The binder covers a largely hydrophobic patch on its target, a Photobacterium protein of the polyketide cyclase/dehydrase and lipid transport family. A helical stretch presents leucines and aromatic rings around a glutamine, while a strand and nearby loops add a phenylalanine, prolines, an isoleucine and lysines.

Target sequence: MTIHTVTLEVTANVPKKVLFALLSDHAKLGRFFNAQYTLVRSGKPEENGIGAIREVIHGPFTYQEQVIDYKENEHIHYQIIHGAPVNEHGGWIKFTSINATQSQIHYHITFSPKIKGTGWLLKYQIQHFLKQALNNLIQHSEDVWQSTPTVTPYSHTTHEQDAISTKTRAK

Starting sequence of the 65-residue minibinder: MKIYSYDEYYEKEKERYGLKNYDDFKLFLKILKVSLSFMGEEERKKVLKQFDNAESPIKELDKLQ

Computed backbone of the complex, before any changes:
């Protein structure tokens, strides 16, 4: 039985906590993935953590994914538990910081196909879907992060004292 | 030469694709249809060429909804 692997690495100009908050919010992933997401079981102790089950409706497929390992701002490991045309599926998401304002997502998926010879078709689908979703998520994260007012600790408008050349948005 | 119906094609090809039943065949067709839906013309042509058997109904897959 052939195991197929999909690996994507994307970089964003936001801290990793921003990417983690977006990608771990199971019920709202439909914002980025072209699919409907519903949280059908909360995890414990975190609602989106270990034990959480999300239902995904993507085109003609309805399937469920369960979170089996979870560490805030570090990683998420999940599996498809039924409904998709794959066996022995695993999804691993790792979040790393490049620096204080830049971070990466390392996304790794393995699976075998239920139907002999369809693995490369499924790999193509998964790569296409995941790439679009991560690009959407990255763009959203940067739009929100860049729109957030940057407040310097000491640079609210003060007349006549210091150069007022810090942050434009702080005006 | 006769173009097989999907039922006839399933019976002829089920062992080739490891299909245990007709529901597996439906799943196979579903996977293929989804893949074709966002492939460019050249990739779609390559995929469909694997089924370029005069007896195969797979070439009509884009017409299934």
């Amino acid at each position: 039985m052939t195991i197929h692997t999909v690996t994507l690495e994307v970089t964003a100009n936001v801290p990793k906590k921003v990417l983690f908050a977006l990608l771990s919010d199971h019920a709202k992933l439909g914002r980025f993935f072209n699919a409907q997401y519903t949280l059908v079981r909360s995890g414990k102790p975190e609602e989106n953590g270990i034990g959480a089950i999300r239902e995904v409706i993507h085109g003609p497929f309805t399937y469920q994914e369960q979170v089996i390992d979870y560490k805030e701002n570090e990683h998420i490991h999940y599996q498809i538990i039924h409904g998709a045309p794959v066996n022995e599926h695993g999804g691993w998401i790792k979040f790393t910081s490049i620096n204080a304002t830049q971070s990466q997502i390392h996304y790794h998926i393995t699976f075998s196909p239920k139907i002999k010879g369809t693995g490369w078709l499924l790999k193509y689908q998964i790569q296409h879907f995941l790439k679009q979703a991560l690009n959407n998520l990255i763009q959203h994260s940067e739009d929100v992060w860049q729109s957030t007012p940057t407040v310097t600790p000491y640079s609210h408008t003060t007349h006549e004292q210091d150069a007022i050349s810090t942050k434009t948005r702080a005006k | 030469m006769k173009i097989y119906s999907y039922d006839e094609y399933y019976e002829k090809e089920k062992e080739r694709y490891g299909l245990k039943n007709y529901d597996d065949f439906k799943l196979f067709l579903k996977i293929l249809k989804v893949s074709l839906s966002f492939m460019g013309e050249e990739e779609r042509k390559k995929v469909l060429k694997q089924f370029d058997n005069a007896e195969s109904p797979i070439k009509e897959l884009d017409k299934l909804q």

All structures and binding outcomes described here are computational predictions rather than measurements. The binder meets the patch mainly through its second helix. Each step makes one or more replacements in the reference, the best design up to that point, and replacements always refer to binder positions.

## Step 1: D24V/M39Y

Binder Asp24, in helix 2, rests against target Ile115, and the loop residue Met39 against target Tyr124. The D24V/M39Y variant is predicted to bind far worse. It has no reliable placement on the target, so its contacts are unknown, and this step cannot separate the lost charge from the added ring.

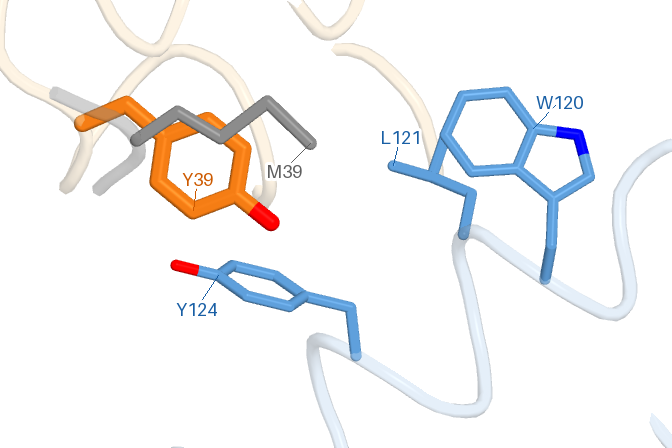
M39Y near target Trp120, Leu121 and Tyr124, with the old side chain in gray, the new one in orange and target residues in blue. Dashes in these pictures mark polar contacts in a single prediction; a bond that most other predictions lack is treated as absent in the text.

## Step 2: D24I

D24I changes only the aspartate beside target Ile115. The modelled interface is far poorer than that of the reference, and the binding geometry is uncertain. Both replacements tried here are hydrophobic and β-branched, which suggests that the position needs a polar group or that branching strains the helix.

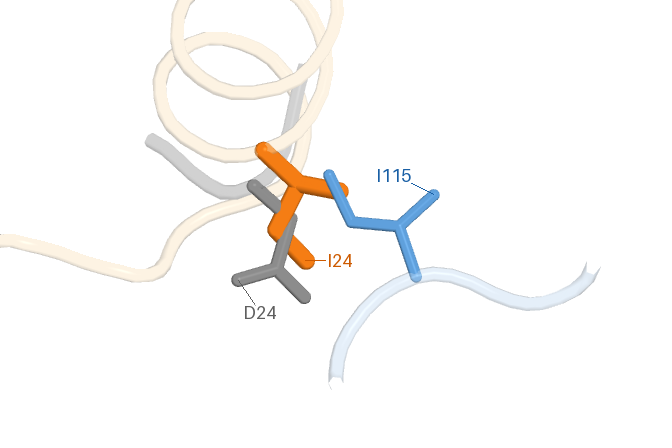
D24I beside target Ile115.

## Step 3: L19K

L19K puts lysine in place of a loop leucine that also lies against target Ile115. Predicted binding goes down. No dependable pose emerges, but a charged side chain is plausibly a poor cover for the target's nonpolar isoleucine.

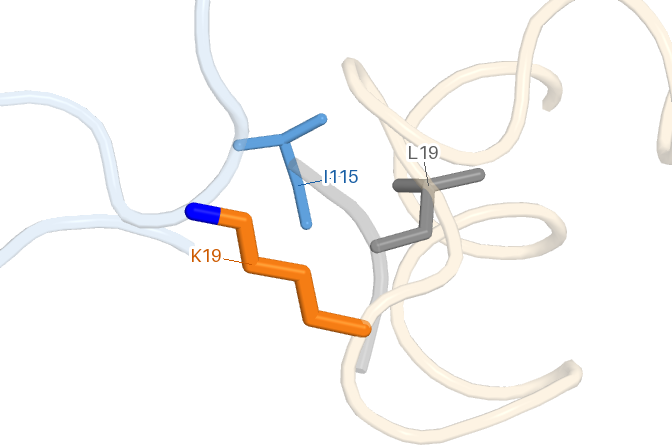
L19K beside target Ile115, with the variant laid onto the earlier design's pose.

## Step 4: Y17Q/L27Y

Binder Tyr17, in helix 1, grazes target Ile115 and Lys116, while Leu27, in helix 2, sits against target Pro85 and Ile115. Versus the reference, Y17Q/L27Y is expected to bind about equally well, and it is not retained.

Gln17 stays peripheral. Tyr27 keeps target Pro85 but trades Ile115 for Phe61, and binder Phe51 gains contact with target Leu121. The gains and losses may simply cancel.

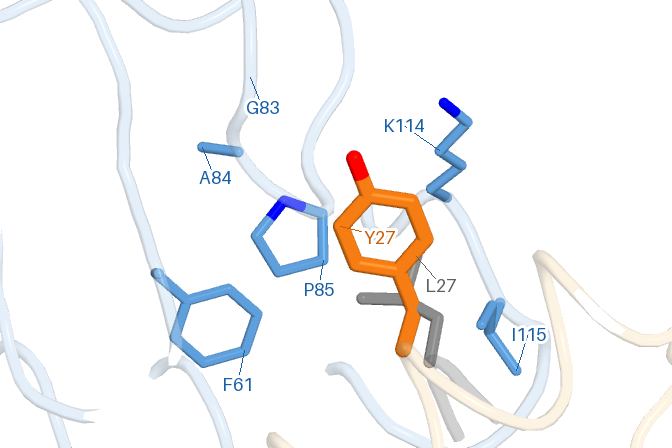
L27Y among target Phe61, Pro85, Lys114 and Ile115.

## Step 5: I31W

Binder Ile31, in the middle of helix 2, nestles among target Phe61, Pro85, Thr118, Leu121 and Leu122, and its backbone hydrogen-bonds to target Gln125. On the prediction, I would call I31W a large loss for binding. The variant cannot be placed with confidence, probably because a hollow that fits isoleucine has no room for an indole ring.

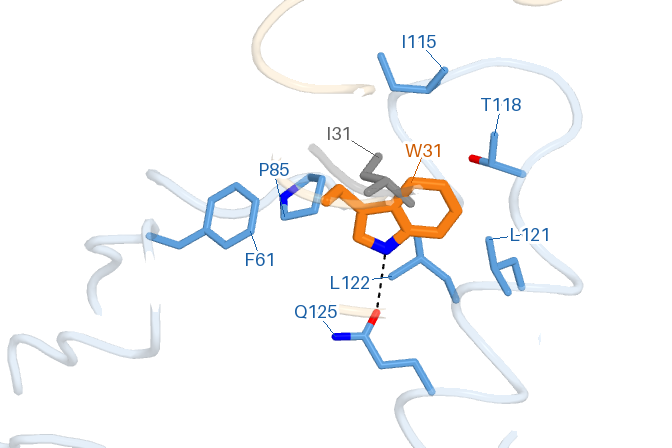
I31W among target Phe61, Pro85, Thr118, Leu121, Leu122 and Gln125.

## Step 6: R16D/L32M

Binder Arg16, in helix 1, only brushes target Lys116, whereas Leu32, in helix 2, leans on target Leu121. The R16D/L32M variant is predicted to bind worse. Its contacts are unresolved, and either the charge reversal or the more flexible side chain could be responsible. The starting design remains the reference.

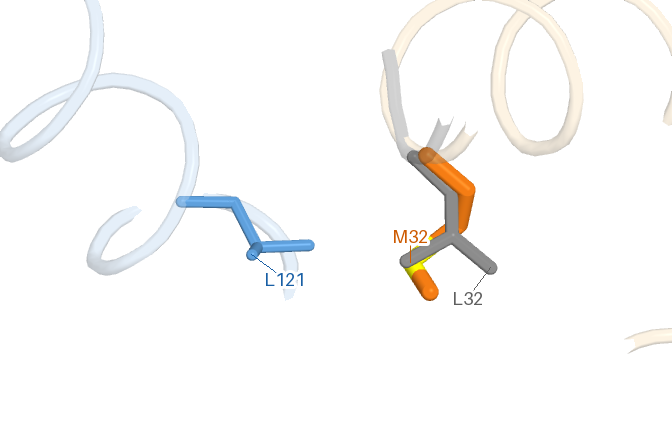
L32M beside target Leu121.

## Step 7: L27M

L27M gives an unbranched side chain to the position where leucine meets target Pro85 and Ile115. The computed interface is better than that of the reference, and the replacement is carried forward.

Met27 keeps both partners and reaches target Lys114, while binder Phe51, in helix 3, settles against target Trp120 and Leu121. Flexible methionine may follow the target loop more closely than leucine does, without giving up Ile115 as tyrosine did.

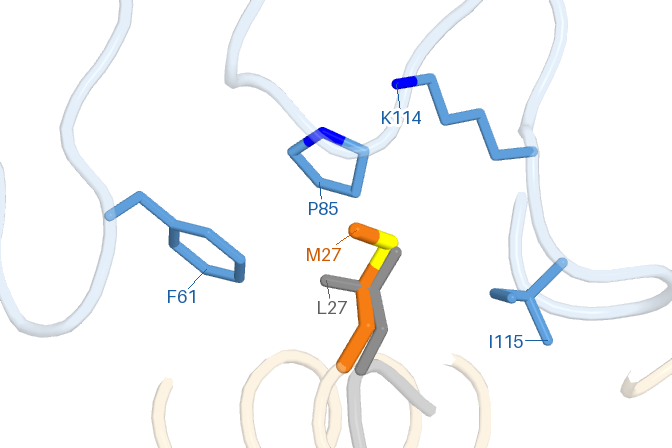
L27M among target Phe61, Pro85, Lys114 and Ile115.

## Step 8: S35A

S35A removes the hydroxyl from a helix 2 serine that hydrogen-bonds to target Gln125. Predicted binding falls, so serine stays.

Binder Ala35 and Leu32 now touch target Leu121, but the serine's bond is gone, as is the one from the Ile31 backbone to Gln125. Binder Met27 and Val34 also lose target Lys114 and Phe129, respectively. Extra nonpolar contact apparently does not repay leaving the glutamine without these polar partners.

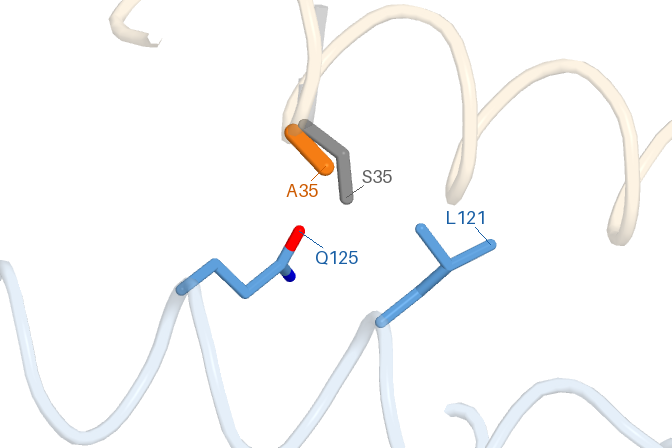
S35A beside target Leu121 and Gln125.

## Step 9: F38Q

Binder Phe38, at the end of helix 2, lies across target Tyr124, Gln125, His128 and Phe129. Versus the reference, F38Q is modelled to bind worse.

Gln38 retains target Gln125 and His128 but loses the rings of Tyr124 and Phe129. Binder Phe51 also leaves target Trp120 and Leu121, although Ser35 gains a hydrogen bond to the Leu121 backbone. A polar amide seems a poor match for this aromatic surface.

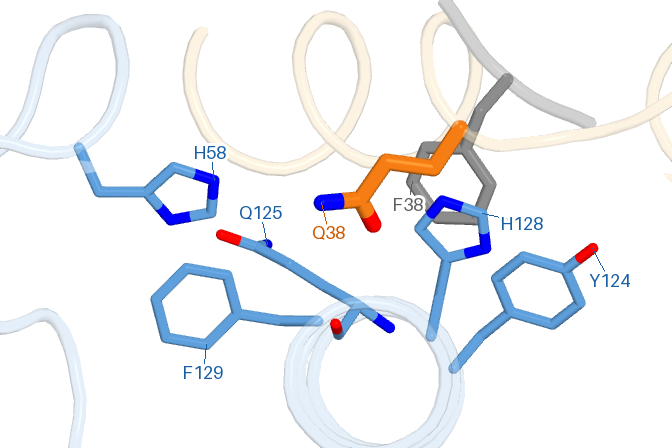
F38Q near target Tyr124, Gln125, His128 and Phe129.

## Step 10: F38L/S56N

F38L/S56N places leucine on that same aromatic surface and changes Ser56, a helix 4 residue with no persistent target contact. I would call the pair a large predicted gain for binding, and it becomes the reference.

Leu38 keeps all of the phenylalanine's partners. Binder Met27 and Ile31 gain target Phe61, and Ser35 bonds to the backbone of target Leu121. Meanwhile, binder Leu19 and Asp24 release target Ile115, and Met27 releases Lys114. A smaller hydrophobic residue may let helix 2 seat more comfortably, though this step alone cannot divide the credit.

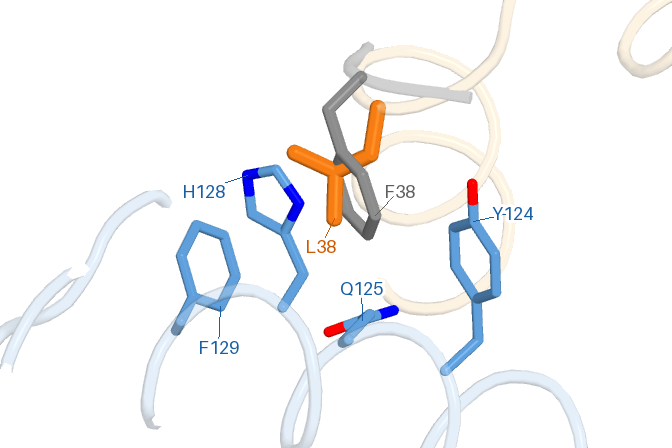
F38L against target Tyr124, Gln125, His128 and Phe129.

## Step 11: L38F

L38F restores phenylalanine where leucine meets target Tyr124, Gln125, His128 and Phe129, leaving Asn56 in place. The variant is predicted to bind worse, so leucine stays.

Position 38 keeps its partners, but the contact shifts seen elsewhere in step 10 all reverse. This ties those shifts, and at least part of the gain, to Leu38, probably through its shape. A contribution from Asn56 is not excluded.

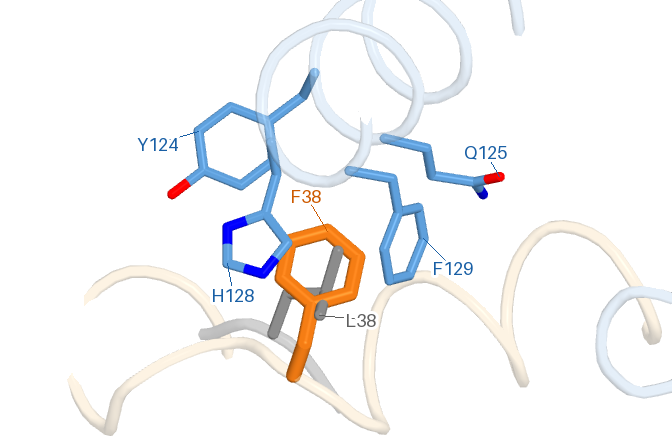
L38F against target Tyr124, Gln125, His128 and Phe129.

## Step 12: K30R

Binder Lys30, in helix 2, runs alongside target Pro60 and Phe61. With K30R, the modelled interface is about as good as that of the reference, which is kept. Arg30 has the same partners, suggesting that either long, positively charged side chain serves here.

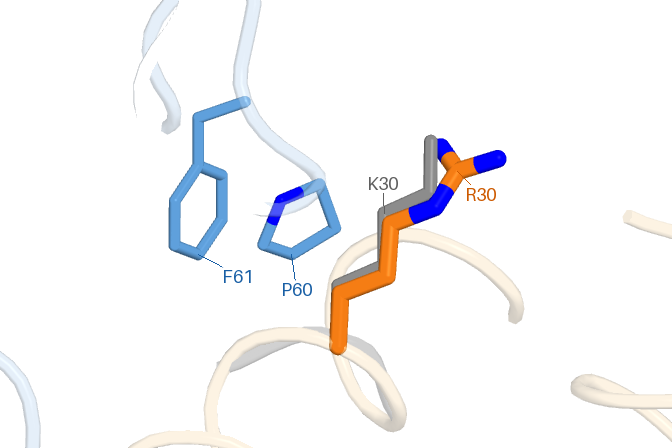
K30R beside target Pro60 and Phe61.

## Step 13: F28I

F28I replaces a helix 2 ring that covers target Ile115 and Thr118. Predicted binding drops sharply.

Ile28 still touches both residues, but a backbone-to-backbone hydrogen bond between binder Tyr17 and target Lys116 disappears. These contacts do not fully explain so large a loss. The broad ring may fill space or support the binder's fold in a way that β-branched isoleucine cannot.

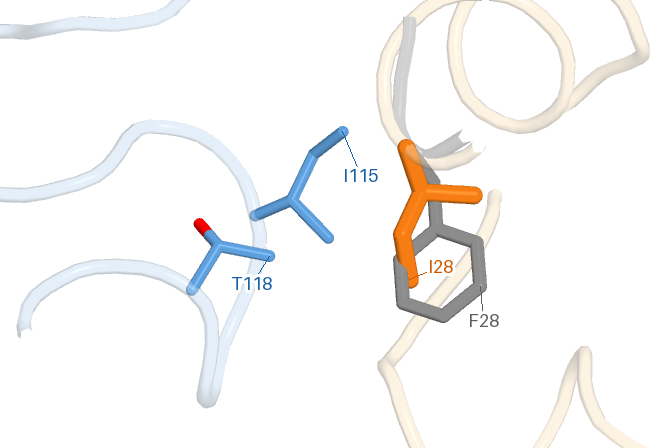
F28I beside target Ile115 and Thr118.

## Step 14: E13M

Binder Glu13 sits in helix 1 and makes no lasting contact with the target. Versus the reference, E13M is expected to bind better, and it is carried forward.

Met13 makes no lasting contact either. Binder Leu19 and Asp24 regain target Ile115 and Met27 regains Lys114, while Met27 and Ile31 leave target Phe61. The effect is presumably indirect, perhaps through the packing of helix 1. The backbone bond from binder Tyr17 to target Lys116 is lost here too, so its loss alone is unlikely to explain step 13.

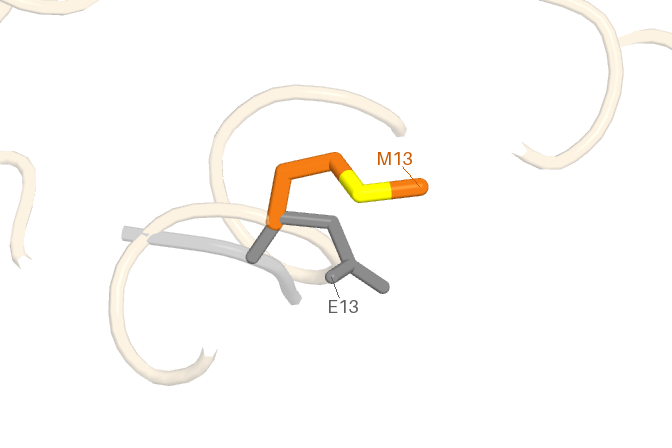
E13M, with no target residue close enough to be drawn.

## Step 15: F28I/I31K

F28I/I31K alters both the ring over target Ile115 and Thr118 and the isoleucine enclosed by target Pro85, Thr118, Leu121 and Leu122. I would call this a large loss in predicted binding. No trustworthy pose results. Burying a lysine is probably costly, but F28I is already very unfavorable alone, so the share due to I31K is unknown.

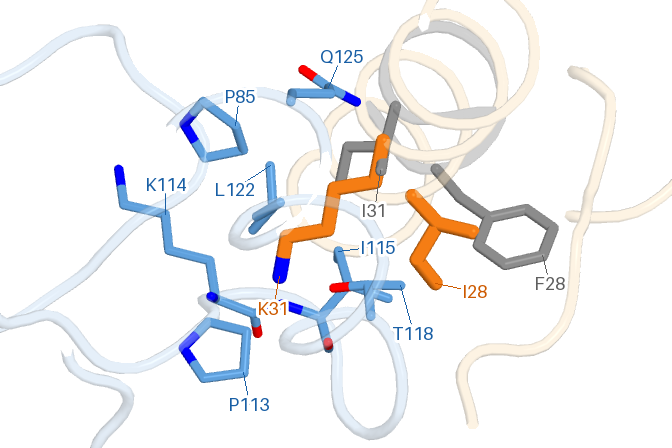
F28I/I31K near target Pro85, Ile115, Thr118, Leu122 and Gln125, with the variant laid onto the earlier design's pose.

## Step 16: S35Y/V47M

Binder Ser35 hydrogen-bonds to target Gln125 and the Leu121 backbone, while Val47, in helix 3, just reaches target Trp120. The S35Y/V47M variant is predicted to bind far worse and is set aside.

Tyr35 spreads over target Trp120, Leu121, Tyr124 and Gln125 without the serine's hydrogen bonds, and Met47 finds no stable partner. Binder Met39 loses target Tyr124, and Phe51 loses Trp120 and Leu121. The tyrosine may wedge the helices apart, although its effect is not isolated from that of V47M.

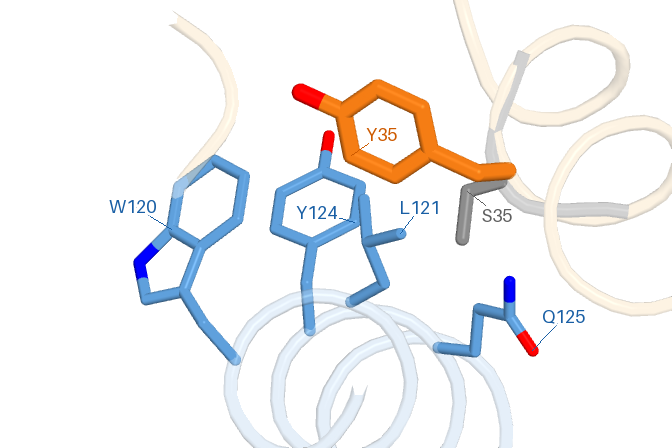
S35Y among target Trp120, Leu121, Tyr124 and Gln125.

## What the target asks of a binder

The best design is the step 14 variant, E13M/L27M/F38L/S56N relative to the start. Its interface is modelled with confidence, and it is predicted to bind far better than the starting design.

Final sequence: MKIYSYDEYYEKMKERYGLKNYDDFKMFLKILKVSLSLMGEEERKKVLKQFDNAENPIKELDKLQ

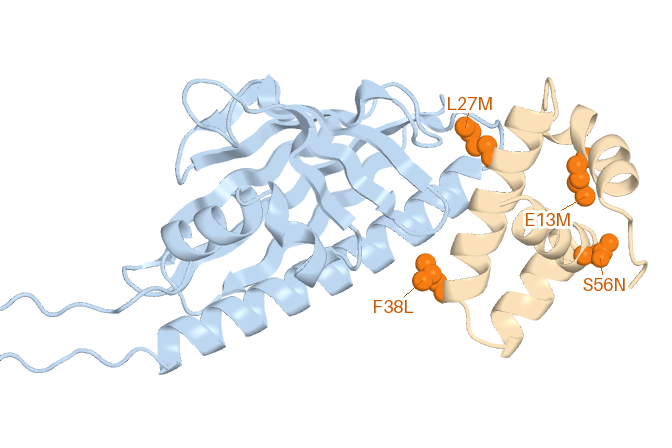
The final complex, with the target in pale blue, the binder in pale orange and the side chains that differ from the start as orange spheres.

The predictions favor a binder whose second helix carries closely fitted hydrophobic side chains. Flexible methionine suits position 27, against target Pro85, Lys114 and Ile115, and phenylalanine suits position 28, over target Ile115 and Thr118. Isoleucine at 31 fills the central hollow, and leucine at 38 is preferred to both phenylalanine and glutamine against target Tyr124, His128 and Phe129. Among these, position 35 is best served by a small hydrogen-bonding serine facing target Gln125 and the Leu121 backbone.

At the edges, the predictions favor keeping binder Leu19 and Asp24 beside target Ile115, and accept lysine or arginine at 30. Binder Met39 and Glu43 meet target Tyr124, the latter with a hydrogen bond, and Phe51 covers target Trp120 and Leu121. Methionine at 13 appears to help from outside the interface. The changes to avoid, on these predictions, are a positive charge at 19, a β-branched hydrophobic residue at 24 or 28, a bulky ring at 31, loss of the serine's hydrogen bonding at 35, and a polar amide at 38.